Scientist: How does a small helical protein grip a surface of strands where greasy side chains lie among amides and acids? The target is a translation elongation factor IF5A C-terminal domain-containing protein from candidate division MSBL1.

Its sequence is: MGRESIKIKNLEVGDYVIVNEEPCQVTKKSTSSTDKEGKEKIYVEGLFDGQKRTFVKDMNDEVEAPLMERGCAQILAIIENNAQLIDLESYETFELTIPLDFRGELEEGDEIEYIQALGRKKISKKRG

The starting minibinder, 63 residues long, is: SLEWAARRLLRVLKRQARRYKREGKLTEELILSTIEGVKELNPELSDATIREFIREFRRIRRQ

This is the structural model for those sequences.
């Protein structure tokens, strides 16, 4: 529910994987510097906790990937570092913390894209 | 001030209402659910302010 299995060999940079129950994005994929056959070192960054993690697994092993959803919303208000948003299709209202990358770049009335994984949401892109 | 913040919020809400109207989606149900969501996020807003928001959405629908 909200996740599916994927083999390590099919995992690419930019893909998503669940590590310690955190949805993460793959930032780098490499063979081990020790040249272990069939082993891949996967570098990830947590979508919500921002933590960088690595793990090594056999290329034929499976990991869980989160089912990713995307939405678009309009900013109704900005209060300190939080944006009050309304989804443009479902009309759901909700509040999200503005990521550091977007601080000072967003204003009321802007449209944004957000991602959702495992029931959690994050602003991912300014649309205007 | 609370009045100033409410005026700013209404400005953005009216922009959204006009979008919904252009898309043919500005129904009574959408108006009430949207403003209820706004009230939940902004509990300090008075009932009079909430009623004003609803009136403005209805006015935009009629234009």
């Amino acid at each position: 529910m909200g996740r599916e299995s994927i083999k390590i060999k099919n995992l690419e940079v930019g893909d998503y994987v669940i590590v310690n129950e955190e949805p993460c994005q793959v930032t780098k994929k490499s063979t081990s510097s020790t040249d272990k056959e069939g082993k891949e070192k996967i570098y990830v960054e947590g979508l919500f906790d921002g933590q960088k993690r690595t793990f090594v697994k056999d290329m034929n092993d499976e990991v869980e990937a989160p089912l990713m959803e995307r939405g678009c919303a309009q900013i109704l208000a900005i209060i300190e570092n939080n944006a009050q948003l309304i989804d443009l299709e479902s009309y759901e209202t909700f509040e999200l913390t503005i990521p550091l990358d977007f601080r000072g770049e967003l204003e009321e009335g802007d449209e944004i894209e957000y991602i959702q994984a495992l029931g959690r949401k994050k602003i991912s892109k300014k649309r205007g | 001030s609370l009045e100033w913040a409410a005026r700013r919020l209404l400005r953005v809400l009216k922009r959204q209402a006009r979008r919904y109207k252009r898309e043919g989606k500005l129904t009574e149900e959408l108006i009430l659910s949207t403003i209820e969501g706004v009230k939940e996020l902004n509990p300090e807003l008075s009932d009079a302010t909430i009623r004003e928001f609803i009136r403005e959405f209805r006015r935009i629908r009629r234009q």

Colleague: It has to cover nonpolar surface while finding partners for any polar groups it buries. All the structures and binding outcomes here are computed predictions, not measurements. Each mutant is compared with the parent sequence, meaning the best design so far.

Scientist: Binder Leu41, in helix 2, rests against target Gln84, Thr93 and Phe94. Suppose L41V is present. Is this a poorer binder?

Colleague: Yes, a far poorer one in the prediction, with no reliable bound arrangement. Valine is shorter and branches nearer the backbone, so it probably fits that patch less well.

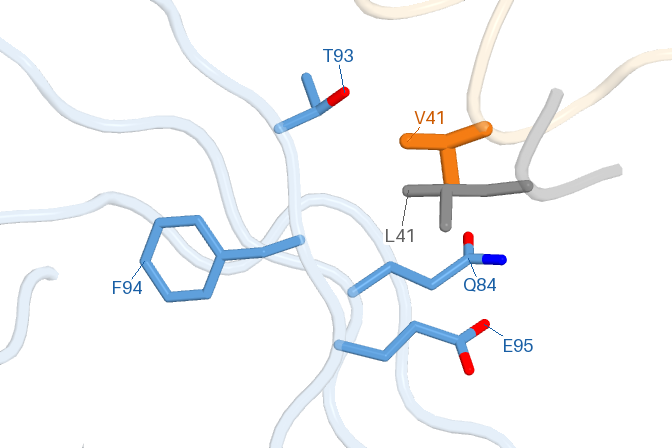
L41V beside target Gln84, Thr93, Phe94 and Glu95, with the old side chain gray, the new one orange and target residues blue. Only one of the repeated predictions is pictured each time, with dashes for its possible hydrogen bonds; the description keeps to bonds found in a majority of the models.

Scientist: Binder Arg15, in helix 1, only grazes target Gln74, Glu108 and Gly109. Does R15Q weaken the interaction?

Colleague: No, the predicted interaction tightens. The new glutamine hydrogen-bonds to target Gln74, while binder Gln16 gains its own hydrogen bond there and packing against target Ile86. The smaller amide may let this stretch settle closer. R15Q joins the parent sequence.

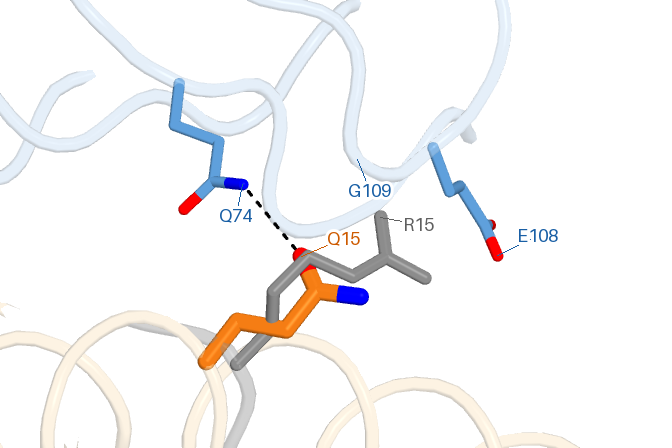
R15Q with target Gln74, Glu108 and Gly109.

Scientist: Binder Asn42, in a loop, hydrogen-bonds to target Gln84. Does N42D give better affinity than the parent sequence has?

Colleague: No, much poorer predicted affinity, and the binder's placement becomes uncertain. Aspartate keeps the size but adds charge and cannot donate a side-chain hydrogen bond, which suggests the neutral amide matters.

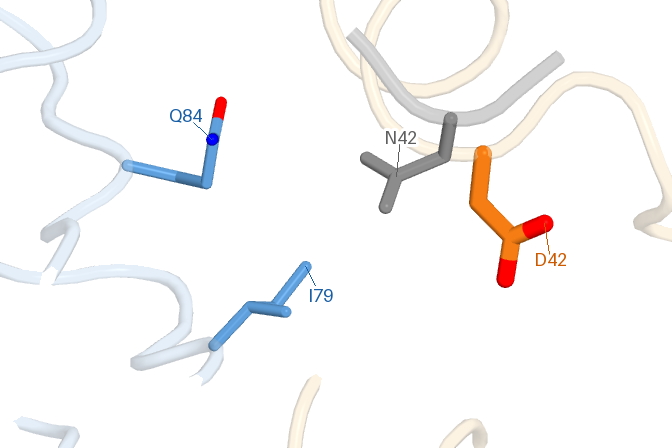
N42D with target Ile79 and Gln84.

Scientist: Binder Gln16, in helix 1, hydrogen-bonds to target Gln74 and lies against it and Ile86. Quick question: does Q16D improve binding?

Colleague: No, it is predicted to bind far worse, and no dependable complex emerges. Aspartate may be too short for those contacts, and it brings charge toward nonpolar surface.

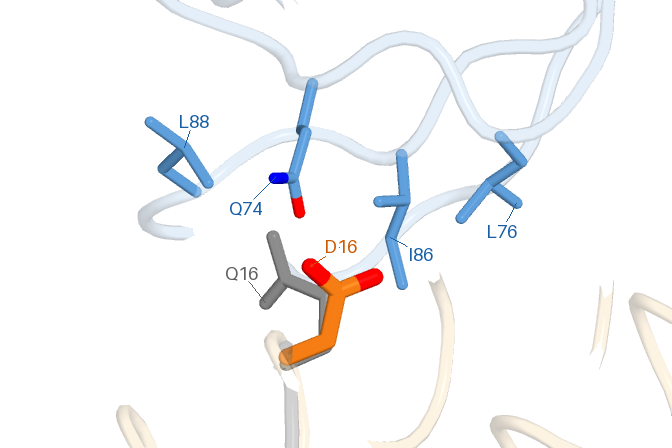
Q16D laid onto the parent's pose, with target Gln74, Leu76, Ile86 and Leu88.

Scientist: Binder Arg8, in helix 1, forms a salt bridge with target Glu108. What does R8A do to binding?

Colleague: It greatly weakens predicted binding, leaving the contacts unresolved. Alanine has neither the reach nor the charge to pair with that loop glutamate, so losing the bridge is the likely cause.

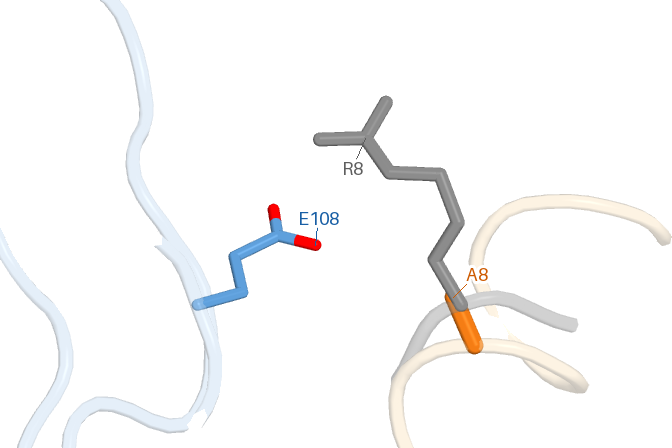
R8A with target Glu108.

Scientist: Binder Gln15 hydrogen-bonds to target Gln74, and binder Leu30, in helix 2, leans on target Tyr91. How is binding affected by Q15E+L30F?

Colleague: Very negatively, the prediction says, and it offers no trustworthy placement. The new charge might disturb the amide pairing, or the ring might crowd the tyrosine, but the two effects cannot be separated.

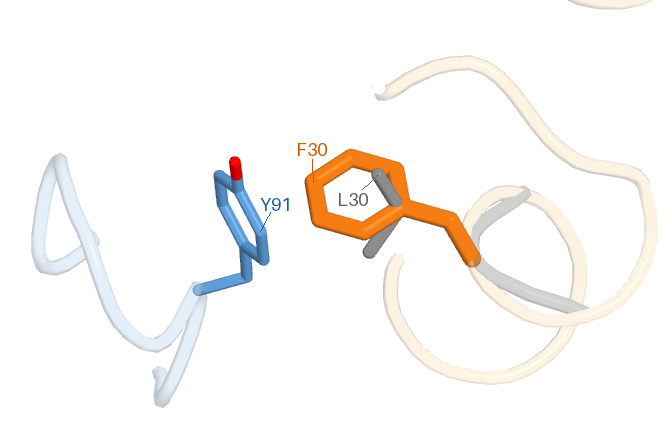
L30F, from the double mutant laid onto the parent's pose, with target Tyr91.

Scientist: Binder Thr34, in helix 2, now just brushes target Ile86. Suppose it carries T34L. Does it become a poorer binder?

Colleague: Yes, it is expected to be much poorer, with no clear way of docking. That faint contact doesn't explain so large a loss, though there may be too little room for leucine.

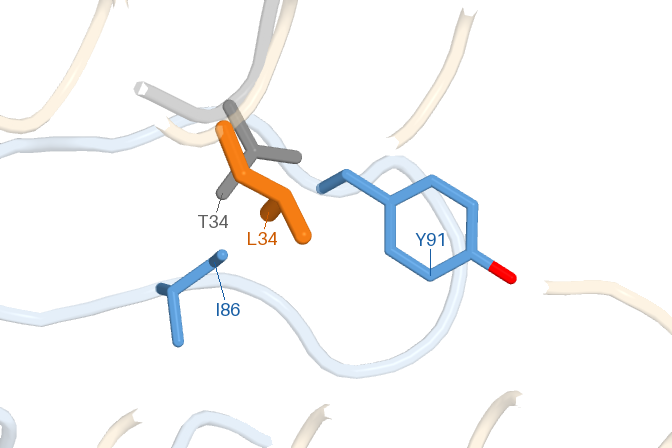
T34L with target Ile86 and Tyr91.

Scientist: Back to binder Asn42 and its hydrogen bond to target Gln84. Does N42H weaken the interaction?

Colleague: Yes, it sharply weakens the modelled interaction, and the geometry is left in doubt. Histidine can hydrogen-bond but is bulkier. Together with aspartate, it suggests this spot needs both asparagine's size and its chemistry.

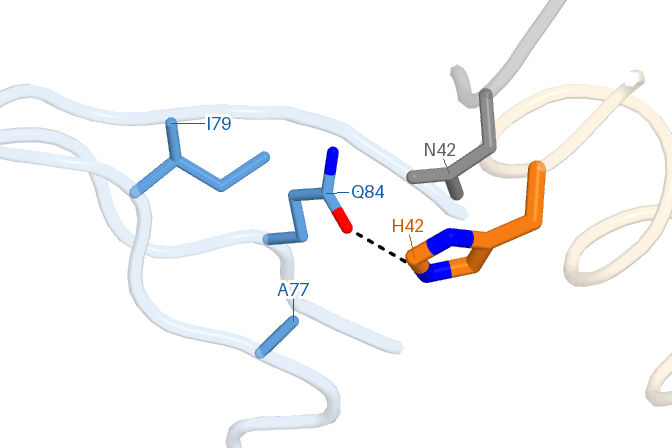
N42H with target Ala77, Ile79 and Gln84.

Scientist: Binder Gln16 spans target Gln74 and Ile86. Does Q16E give better affinity than the parent sequence?

Colleague: No, poorer predicted affinity, though the drop is smaller than with aspartate. Glutamate keeps the hydrogen bond and packing with target Gln74 but loses Ile86. Its length apparently preserves part of the fit, while either acid seems less welcome than the amide.

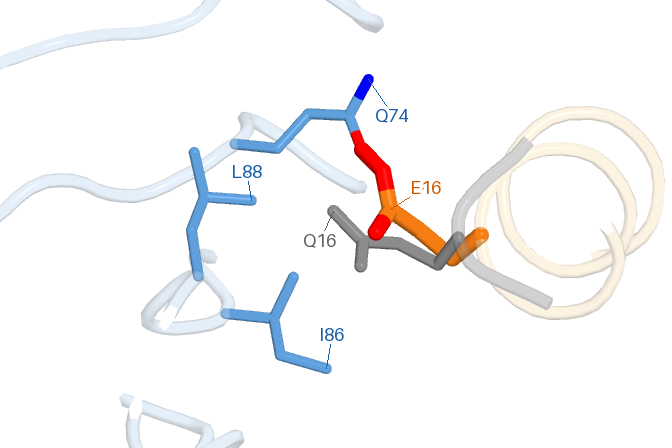
Q16E with target Gln74, Ile86 and Leu88.

Scientist: Binder Glu23, late in helix 1, scarcely reaches target Tyr91. Does E23P make it bind better?

Colleague: No, computed binding is far worse, without a convincing bound structure. The slight contact hardly accounts for that. Proline lacks a backbone amide hydrogen and may distort the end of the helix.

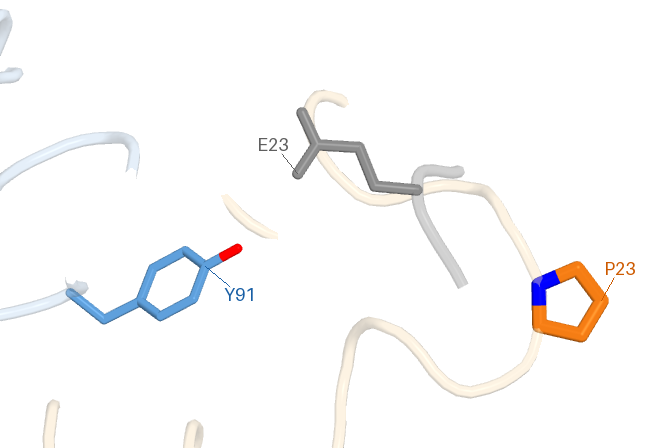
E23P laid onto the parent's pose, with target Tyr91.

Scientist: Binder Leu13, in helix 1, sits against target Leu76. What does L13R do to binding?

Colleague: It weakens predicted binding severely, and no new contacts can be trusted. Arginine probably forces a charge into a greasy contact, where shedding its water is costly.

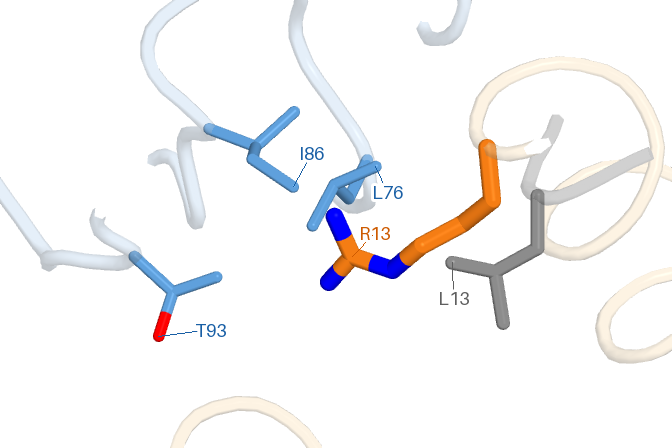
L13R with target Leu76, Ile86 and Thr93.

Scientist: Binder Gly37, in helix 2, skims target Thr93, and binder Asn42 pairs with target Gln84. How is binding affected by G37Q+N42R?

Colleague: Negatively, by a wide predicted margin, and the complex is poorly defined. Both substitutions add bulk where space may be tight. Losing the asparagine could suffice, given the other mutants there, so G37Q cannot be judged alone.

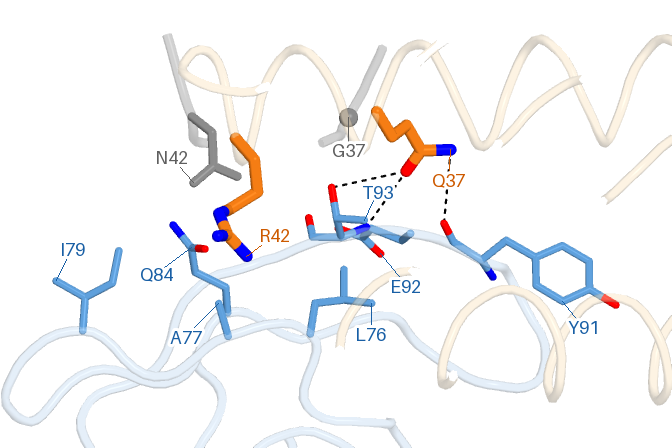
G37Q+N42R with nearby target residues, including Ile79, Gln84 and Thr93.

Scientist: Binder Leu9, in helix 1, touches target Leu76. Binder Leu41 covers target Gln84, Thr93 and Phe94, with a backbone hydrogen bond to that glutamine. Suppose L9F+L41E is present. Is the binder poorer?

Colleague: Yes, far poorer as modelled, with no secure position on the target. Phenylalanine may overfill its space, or glutamate may bury a charge. Either or both could be responsible.

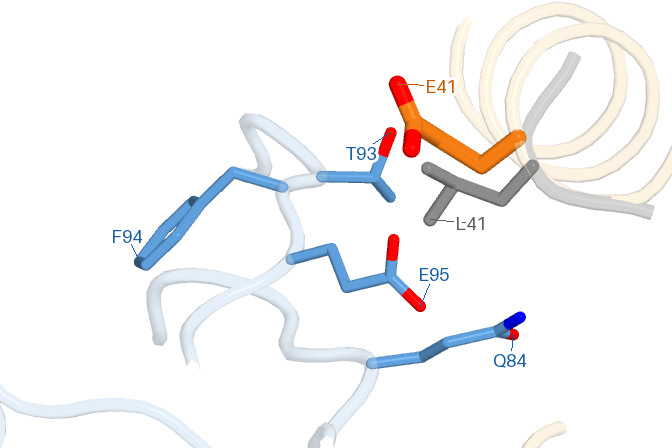
L41E, from the double mutant laid onto the parent's pose, with target Gln84, Thr93, Phe94 and Glu95.

Scientist: Binder Trp4 and Ala5, early in helix 1, make no consistent target contact. Does W4E+A5R weaken the interaction?

Colleague: No, the computed interaction tightens. Binder Arg5 now lies against target Ile79, while binder Glu4 has no steady partner on the target. Arginine's long chain may extend the interface, but neither substitution can take sole credit. Both enter the parent sequence.

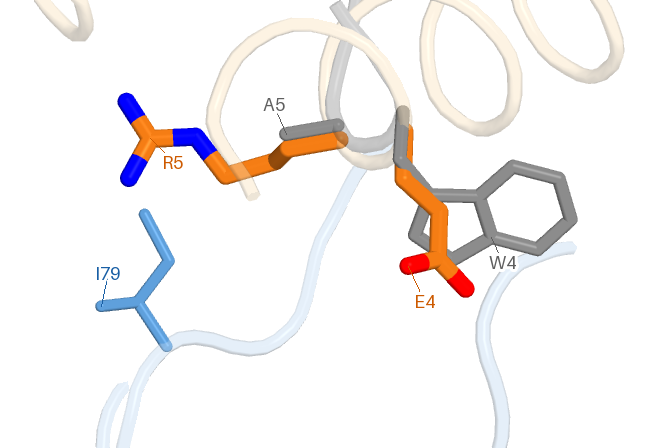
W4E+A5R with target Ile79.

Scientist: Binder Tyr20, in helix 1, rests on target Tyr91. Does Y20M give better affinity than this parent sequence?

Colleague: Yes, better predicted affinity. Methionine keeps that contact. Binder Arg19 gains hydrogen bonds to target Tyr91 and the backbone of target Leu88, and binder Arg8 adds packing against target Glu108. Meanwhile, binder Arg5 leaves target Ile79, and binder Lys25 loses a hydrogen bond to target Tyr91. A slimmer, flexible side chain may let its neighbours fit better. Y20M is carried forward.

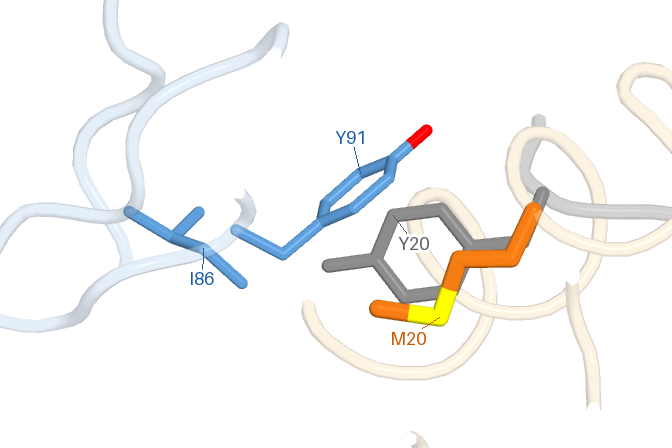
Y20M with target Ile86 and Tyr91.

Scientist: Binder Leu41 still has its backbone hydrogen bond and its packing against target Gln84, Thr93 and Phe94. What does L41V do to binding in this background?

Colleague: It weakens predicted binding, though less drastically than before. Valine keeps the hydrogen bond and packing with target Gln84 but trades Thr93 and Phe94 for target Glu95. Binder Gly37 gains a backbone hydrogen bond to target Thr93. Leucine again seems the better fit, with the other substitutions perhaps cushioning its loss.

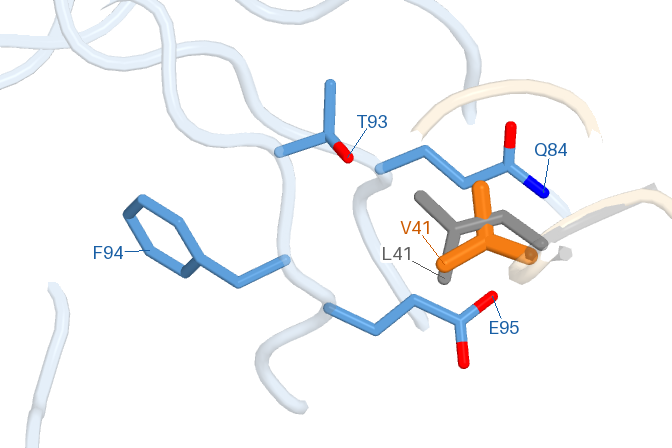
L41V with target Gln84, Thr93, Phe94 and Glu95.

Scientist: Which design ranks highest overall?

Colleague: The one carrying W4E+A5R+R15Q+Y20M. It is predicted to bind far better than the start, with a confidently modelled interface.

Its sequence is: SLEERARRLLRVLKQQARRMKREGKLTEELILSTIEGVKELNPELSDATIREFIREFRRIRRQ

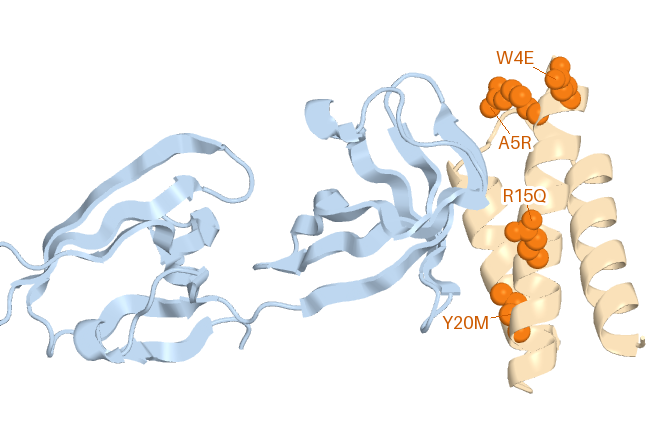
The whole final complex, target pale blue and binder pale orange, with side chains that differ from the start as orange spheres.

Scientist: So what does this target want from a binder?

Colleague: The predictions favor aliphatic packing bordered by well-matched polar groups. Binder Leu9, Val12 and Leu13 cover target Leu76, binder Met20 and Leu30 meet target Tyr91, and binder Leu41 reaches target Thr93 and Phe94. Neutral amides suit the target's glutamines, with binder Gln15 and Gln16 at target Gln74 and binder Asn42 at target Gln84. Target Glu108 calls for positive charge, supplied by binder Arg8 and Arg11, while binder Arg19 and Glu23 hydrogen-bond to target Tyr91.

In the binder, the predictions argue against removing the arginine at position 8, putting one at 13, placing an acid at 16, introducing proline at 23, enlarging 34 to leucine, shortening 41 to valine, or replacing the asparagine at 42.